An arginine sat at the center of this site. Long, flexible and positively charged, it was approached by all three binding loops of a nanobody, the small single-domain antibody used here as the binder. The target was an RNA polymerase sigma-70 ECF-like HTH domain-containing protein from Phascolarctobacterium, possibly shown as one domain of the whole protein.

Target sequence: MDDFKKRARDWLHNSTREEFYAVLHEAKVSPRQYVVCEKRFVDGLMNYQIGMEMNISDKTVERDVAAAYESVLRVLKSRIKRSPLGARLCVVRPKGLFFMR

Starting nanobody: QVQLVESGGGLAQAGGSLRLSCAASGRTLSSYTMAWFRQPPGKEREFVAAGNPNSGSTYYADSVKGRFTISRDNAKNTVYLQMNSLKPEDTAVYYCAASDQVKVRSEKYYDYWGQGTQVTVSS

Structure prediction before any mutation:
Amino acid sequence: MDDFKKRARDWLHNSTREEFYAVLHEAKVSPRQYVVCEKRFVDGLMNYQIGMEMNISDKTVERDVAAAYESVLRVLKSRIKRSPLGARLCVVRPKGLFFMR
Amino acid sequence: QVQLVESGGGLAQAGGSLRLSCAASGRTLSSYTMAWFRQPPGKEREFVAAGNPNSGSTYYADSVKGRFTISRDNAKNTVYLQMNSLKPEDTAVYYCAASDQVKVRSEKYYDYWGQGTQVTVSS
Repeated sequence: MDDFKKRARDWLHNSTREEFYAVLHEAKVSPRQYVVCEKRFVDGLMNYQIGMEMNISDKTVERDVAAAYESVLRVLKSRIKRSPLGARLCVVRPKGLFFMR
Repeated sequence: QVQLVESGGGLAQAGGSLRLSCAASGRTLSSYTMAWFRQPPGKEREFVAAGNPNSGSTYYADSVKGRFTISRDNAKNTVYLQMNSLKPEDTAVYYCAASDQVKVRSEKYYDYWGQGTQVTVSS
């Protein structure tokens, strides 16, 4: 279980912006979870900062992140089962040269 | 291949305003996170502002929040930084940058950079 959560977290931190939003949309996270994920992974805020901005407790943020991880895990597993190429979509994309063409 | 060119820098007095522009060529900016960074004299380059093309969300360094506004005009393939209530501490070379990565606040996430434009704020 922890290994899969770590993979989802690492994927979210290192995804392209396009794939990040595509996965969150497919995962059908709640509106609050969506905002929490943007603050966490796009803006890079810590849980206490997110709680301050949204006027919710740190524990509520923690719960939303955990629920989002579970939803994202389901989507990533589903993409792997549908296509062998889906496994490559879960690999951290190297920053830089390979996309300049 | 994205080419970014900043303009609009110059000399301003404290309390004044400037508007920076960053024109892109080679590719459209509609799918990129666009950001402004600045390098004050003798200091490391630091994040100023970014705009998310998907959600329209904007992100600001605490030091500029409420005073600076990032915006974009996709038709002109241009991003702007409106700088109001300028302070001498805002003196820096300002850089425009672009990324397709999810994170926005660190310069290491940006693959395309402009040459910079000097902003000097006198007291």

Numbers run sequentially along each chain, so the nanobody's do not follow an antibody scheme. The arginine was R17 of the target. In the starting model, binder residues S31 and T33 in CDR1, P53 and N54 in CDR2 and D100 in CDR3 all met it. Beside it, N52 reached the target's Y21, while Y59 and the CDR3 run from V102 to R105 covered S15, F20, V42, D43 and H13. No binding was measured: poses and outcomes alike were computed. Each trial edited the running best, and its edits were carried forward only if the prediction improved.

## Trial 1: N52W, N54Y, Y59F

All three positions lie in or beside CDR2. N52 hydrogen-bonded to the target's Y21 and rested on it, N54 hydrogen-bonded to R17 and touched Y21, and Y59 lay against V42 and D43. The edits brought in two large aromatic rings and took a hydroxyl off a third.

The trio ranked far worse, and the starting design remained the running best. The model found no pose it could trust. Large rings probably fit poorly where compact, polar asparagines had been bonding, though the trial could not say which edit did the harm.

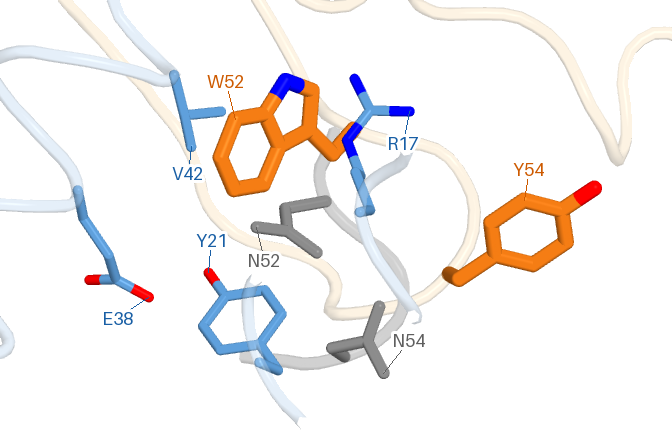
N52W and N54Y near target residues R17, Y21, E38 and V42, with the old side chains in gray, the new ones in orange and the target in blue. These views use one predicted model apiece and draw its polar contacts as dashes; the text counts only contacts that most of the models share.

## Trial 2: S99T

S99 sits at the start of CDR3 and had no lasting contact with the target. Threonine kept the hydroxyl and added a methyl group.

Predicted affinity rose, and S99T joined the running best. T99 did not touch the target either, so the contacts leave the gain unexplained.

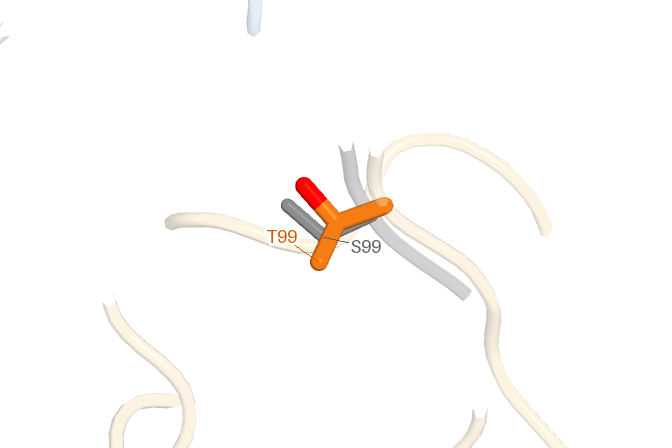
S99T in CDR3, with no target residue close enough to be drawn.

## Trial 3: V102S, K103S, Y112Q

These edits fell in CDR3. V102 shared a backbone-to-backbone hydrogen bond with the target's S15 and pressed on F20 and V42. K103 hydrogen-bonded to H13 and lay along it, with the like-charged K95 nearby. Y112 had no steady contact.

The combination was computed to be strongly unfavorable and was dropped. No dependable pose emerged. Serine is small and polar, so V102S probably gave up greasy contact with F20 and V42, but the other edits may share the blame.

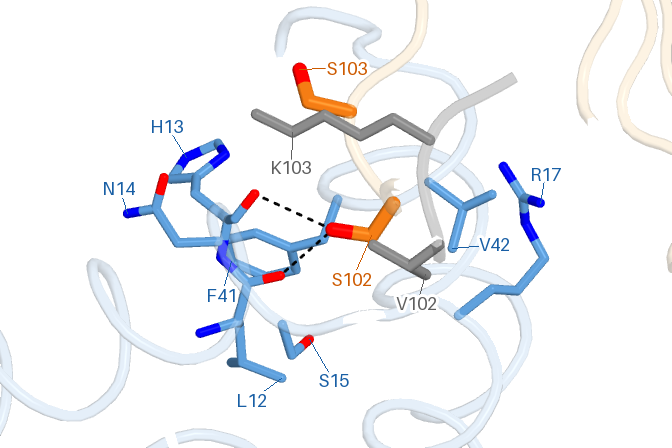
V102S and K103S near target residues L12, H13, N14, S15, R17, F41 and V42.

## Trial 4: R27S, L29I, Y109F

R27 and L29, in CDR1, made no steady contact with the target. Y109, late in CDR3, only grazed K95. Its edit removed a hydroxyl and kept the ring.

This version was a better predicted binder, and all three edits were carried forward. None of the new residues held a steady contact, so neither the cause nor the edit responsible can be read from the interface.

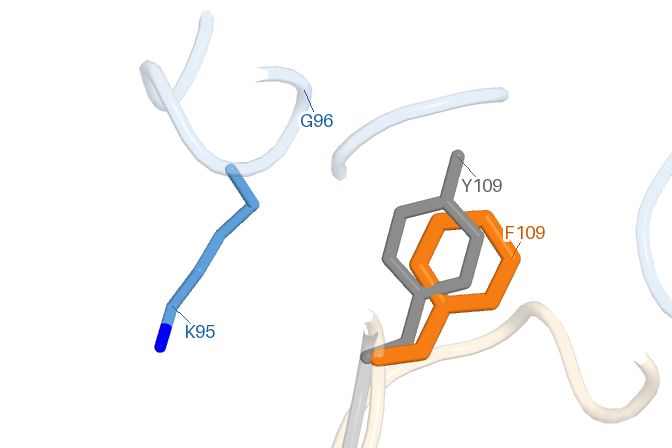
Y109F near target residues K95 and G96.

## Trial 5: S31P

S31, in CDR1, used its backbone to hydrogen-bond to R17. Proline is a stiffer residue whose side chain loops back onto the backbone.

The edit ranked worse, and S31 stayed. Yet P31 kept the backbone bond to R17, and the binder's Y112 even gained contact with the target's F98. The listed contacts do not account for the loss.

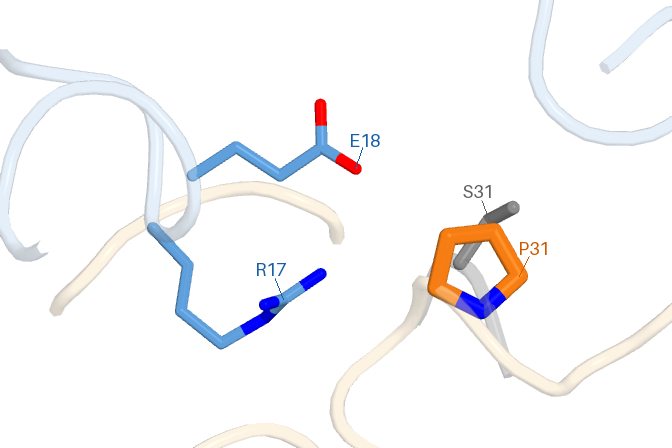
S31P near target residues R17 and E18, with the old binder laid onto the new pose.

## Trial 6: Y32Q, N52D, Y59R

Y32, in CDR1, brushed R17. N52 hydrogen-bonded to Y21, and Y59 covered V42 and D43. The edits removed two aromatic rings, put a negative charge at 52 and placed a positive one at 59, near the acidic D43.

Predicted affinity fell sharply, and the running best was unchanged. The complex could not be placed reliably. Arginine's charge might have suited D43, but it may not have replaced the tyrosine ring against V42. The three effects cannot be separated.

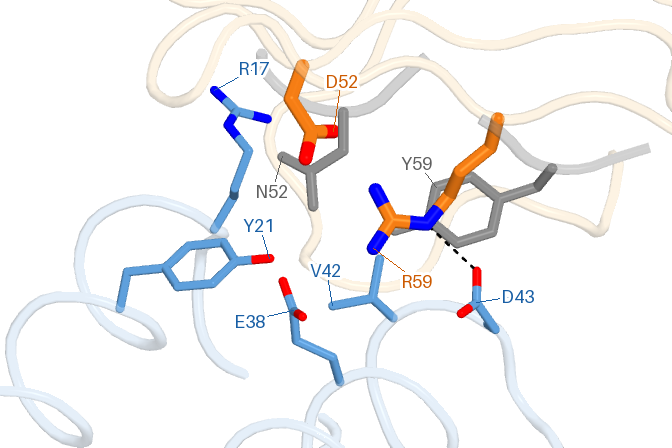
Y59R and N52D near target residues R17, Y21, E38, V42 and D43.

## Trial 7: T33D, N54R, D100H

All three positions faced R17. T33, in CDR1, touched it lightly, N54 hydrogen-bonded to it and also met Y21, and D100 bonded to it backbone to backbone. The edits put an acid at 33, a base at 54 and a histidine at 100.

The result was expected to be a much weaker binder and was set aside, again without a credible pose. A likely contributor was N54R, which set one positive charge near another, though the grouping keeps this uncertain.

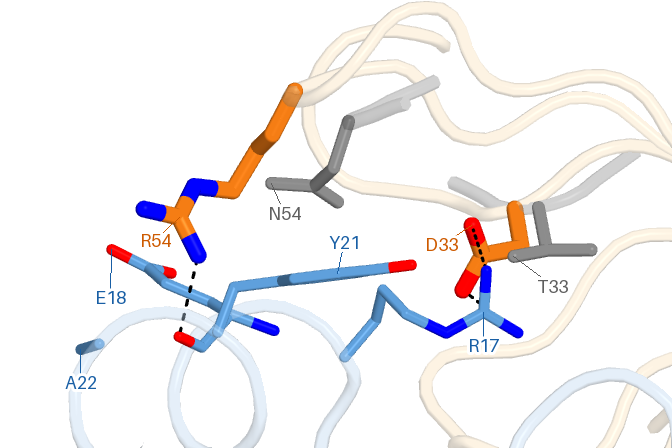
N54R and T33D near target residues R17, E18, Y21 and A22.

## Trial 8: Y59L, R105N, D111Q

Y59 rested on V42 and D43. In CDR3, R105 formed a salt bridge with D43, and its side chain also bonded to that residue's backbone. D111 formed a salt bridge with K95. The edits kept some bulk at 59 and removed both binder charges.

This was a far poorer predicted binder, and nothing was carried forward. No pose held up. Losing two charge pairs at once is a plausible reason, with Y59L a possible partner in the damage.

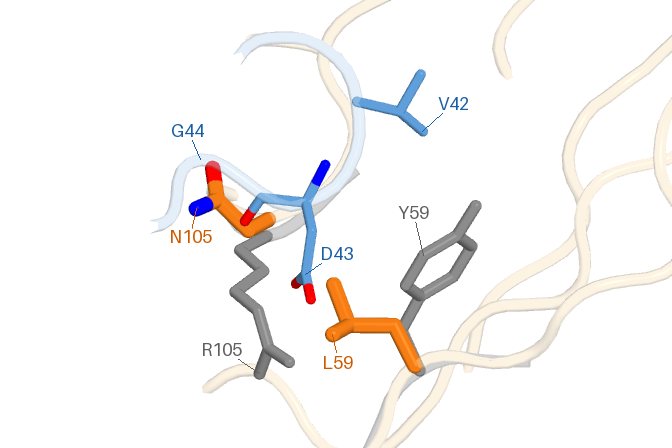
Y59L and R105N near target residues V42, D43 and G44, with the variant laid onto the earlier design's pose.

## Trial 9: Q101F, V104P, R105G

These were CDR3 edits again. Q101 lay against K95, V104 paired with V42 through both backbone and side chain, and R105 gripped D43. Phenylalanine, proline and glycine took their places.

The set ranked far worse, and the running best stood. The interface was not resolved with confidence. Glycine has no side chain with which to hold D43, which may explain part of the drop, but Q101F and V104P were not tested apart from it.

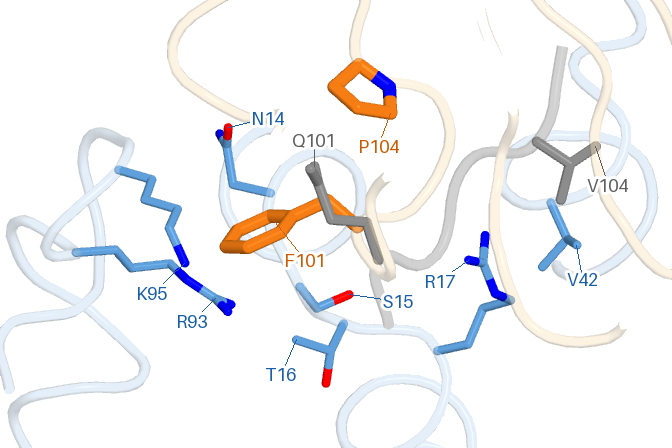
Q101F and V104P near target residues N14, S15, T16, R17, V42, R93 and K95.

## Trial 10: N52L

Here position 52 was edited alone. N52 hydrogen-bonded to the target's Y21, and leucine is similar in size but greasy.

The edit was computed to be highly unfavorable, so N52 remained. The pose was lost as well. Leucine's side chain cannot hydrogen-bond, so the missing link to Y21 is the likeliest reason.

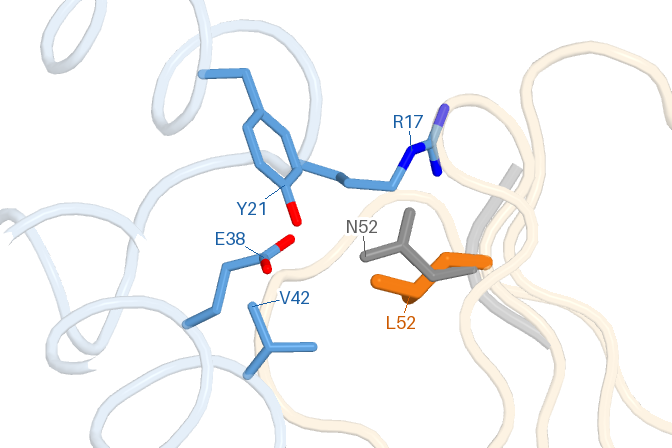
N52L near target residues R17, Y21, E38 and V42, with the variant laid onto the earlier design's pose.

## Trial 11: S55V

S55, in CDR2, hydrogen-bonded to the target's E38. Valine swapped its hydroxyl for a hydrocarbon side chain.

The variant was expected to be a weaker binder, and S55 was kept. V55 merely skimmed Y21. Valine could not replace the polar link to E38, which probably cost affinity.

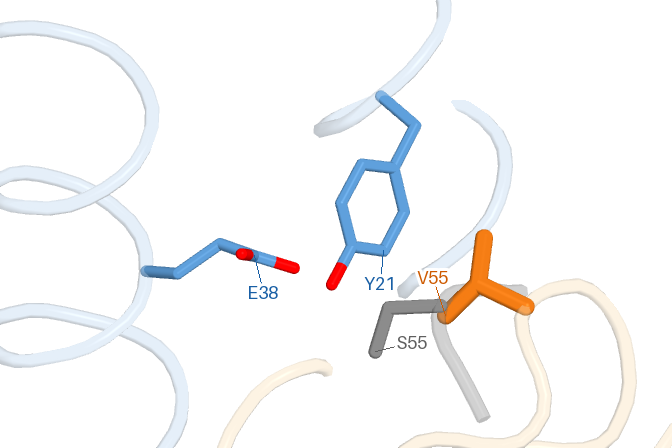
S55V near target residues Y21 and E38.

## Trial 12: D100Q

D100, in CDR3, met R17 through a backbone-to-backbone hydrogen bond. Glutamine removed the negative charge but stayed polar.

Predicted affinity was about the same, and the edit was not carried forward. Q100 kept the bond to R17, while V102 lost its backbone bond with S15. Since the contact at 100 ran through the backbone, the side chain's charge probably mattered little.

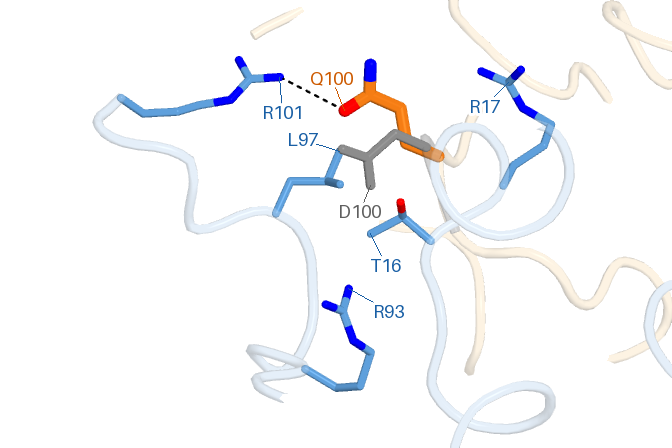
D100Q near target residues T16, R17, R93, L97 and R101.

## Trial 13: Y32G

Y32, in CDR1, only brushed R17. Glycine removed its whole side chain.

The edit ranked worse, and Y32 stayed. G32 still brushed R17, but the whole pose shifted. Losing the ring's bulk may have loosened the arrangement, though the shift makes any local reading uncertain.

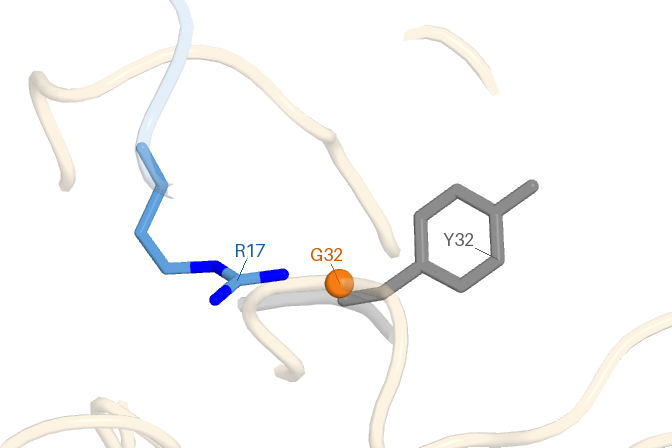
Y32G near target residue R17.

## Trial 14: Q101H

Q101, in CDR3, lay against K95. Histidine put a compact aromatic ring in its place.

The edit was a far better predicted binder, and it joined the running best. H101 rested on N14 instead, while the binder's F109 now covered K95. The gain may reflect this sharing of the surface between two rings.

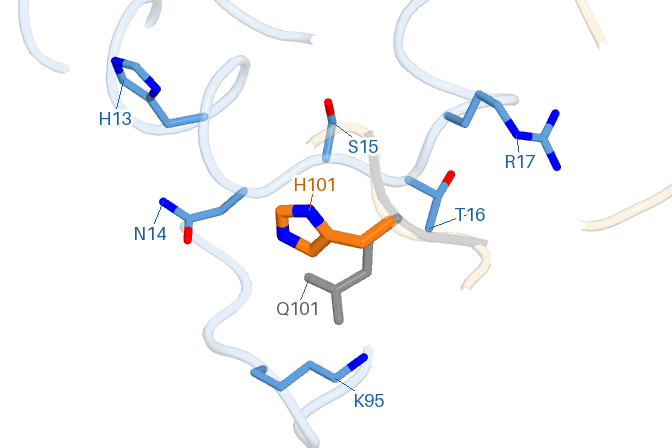
Q101H near target residues H13, N14, S15, T16, R17 and K95.

## Trial 15: P53D

P53, in CDR2, lay against R17. Aspartate offered that arginine an opposite charge.

Predicted affinity fell steeply, and P53 was retained. D53 scarcely met R17. S30 gained a backbone bond to R17 and N52 moved against it, but T33 lost its bond to R17 and N52 its bond to Y21. The lost bonds probably outweighed any benefit from charge.

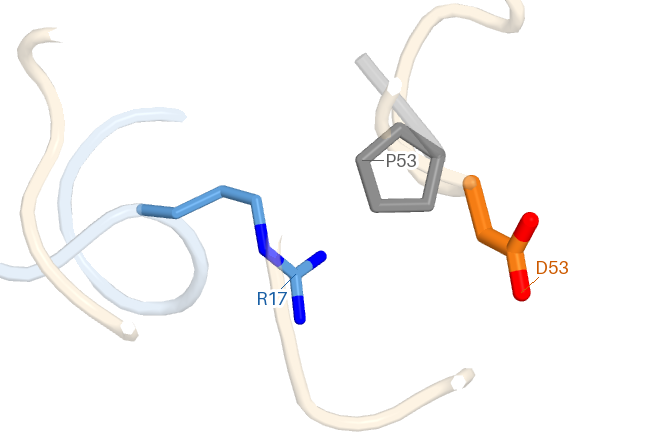
P53D near target residue R17.

## Trial 16: Y59D

Y59 covered V42 and D43. Aspartate was smaller and negatively charged, like D43 itself.

The edit ranked far worse and was not kept, with no reliable pose. The loss of aromatic cover over V42 is a likely reason, and it would also fit the earlier failures of arginine and leucine here, though those came in groups.

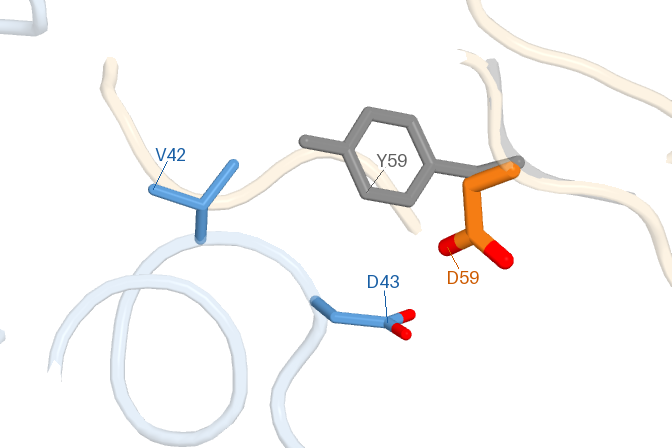
Y59D near target residues V42 and D43, with the variant laid onto the earlier design's pose.

## What this target wants

The overall best was the design from trial 14, carrying R27S, L29I, S99T, Q101H and Y109F. It was predicted to bind far better than the start.

Final nanobody: QVQLVESGGGLAQAGGSLRLSCAASGSTISSYTMAWFRQPPGKEREFVAAGNPNSGSTYYADSVKGRFTISRDNAKNTVYLQMNSLKPEDTAVYYCAATDHVKVRSEKFYDYWGQGTQVTVSS

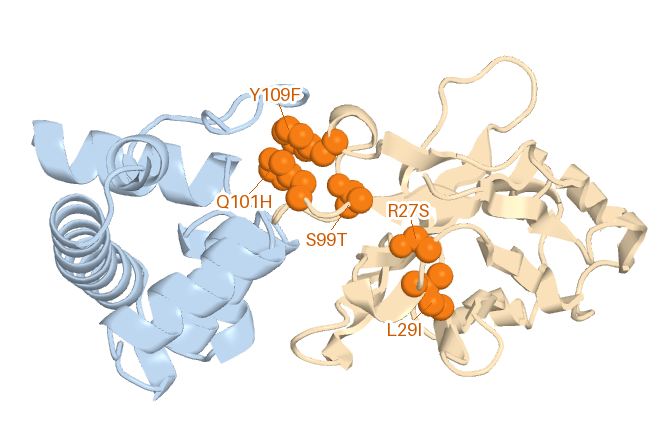
The whole final complex, with the target in pale blue, the binder in pale orange and the side chains that differ from the start as orange spheres.

Around R17, the predictions favored compact residues: P53 resting on it, and T33 and N54 bonding to it. Added charge did not help there: aspartate at 53 failed alone, while arginine at 54 failed in company. S31 and D100 reached R17 by backbone, yet only position 100 tolerated its edit.

Next to R17, position 52 needed a side chain able to hydrogen-bond to Y21. Leucine failed alone, and tryptophan and aspartate failed within groups. A small polar residue at 55 was also favored, although its bond to E38 was not among the final design's main contacts.

Over V42 and D43, the predictions favored tyrosine at 59, and aspartate was clearly one to avoid. Valines at 102 and 104 and a positive charge at 105 looked valuable, but their replacements were tested only in groups. The same doubt covers K103, which met H13, and D111, which paired with K95.

The clearest opening was at 101, where histidine did far better than glutamine, with F109 beside it on K95. The gains that came with S99T and the trial 4 edits carry a last lesson: changes away from the direct contacts can matter in a prediction, even when the interface does not show why.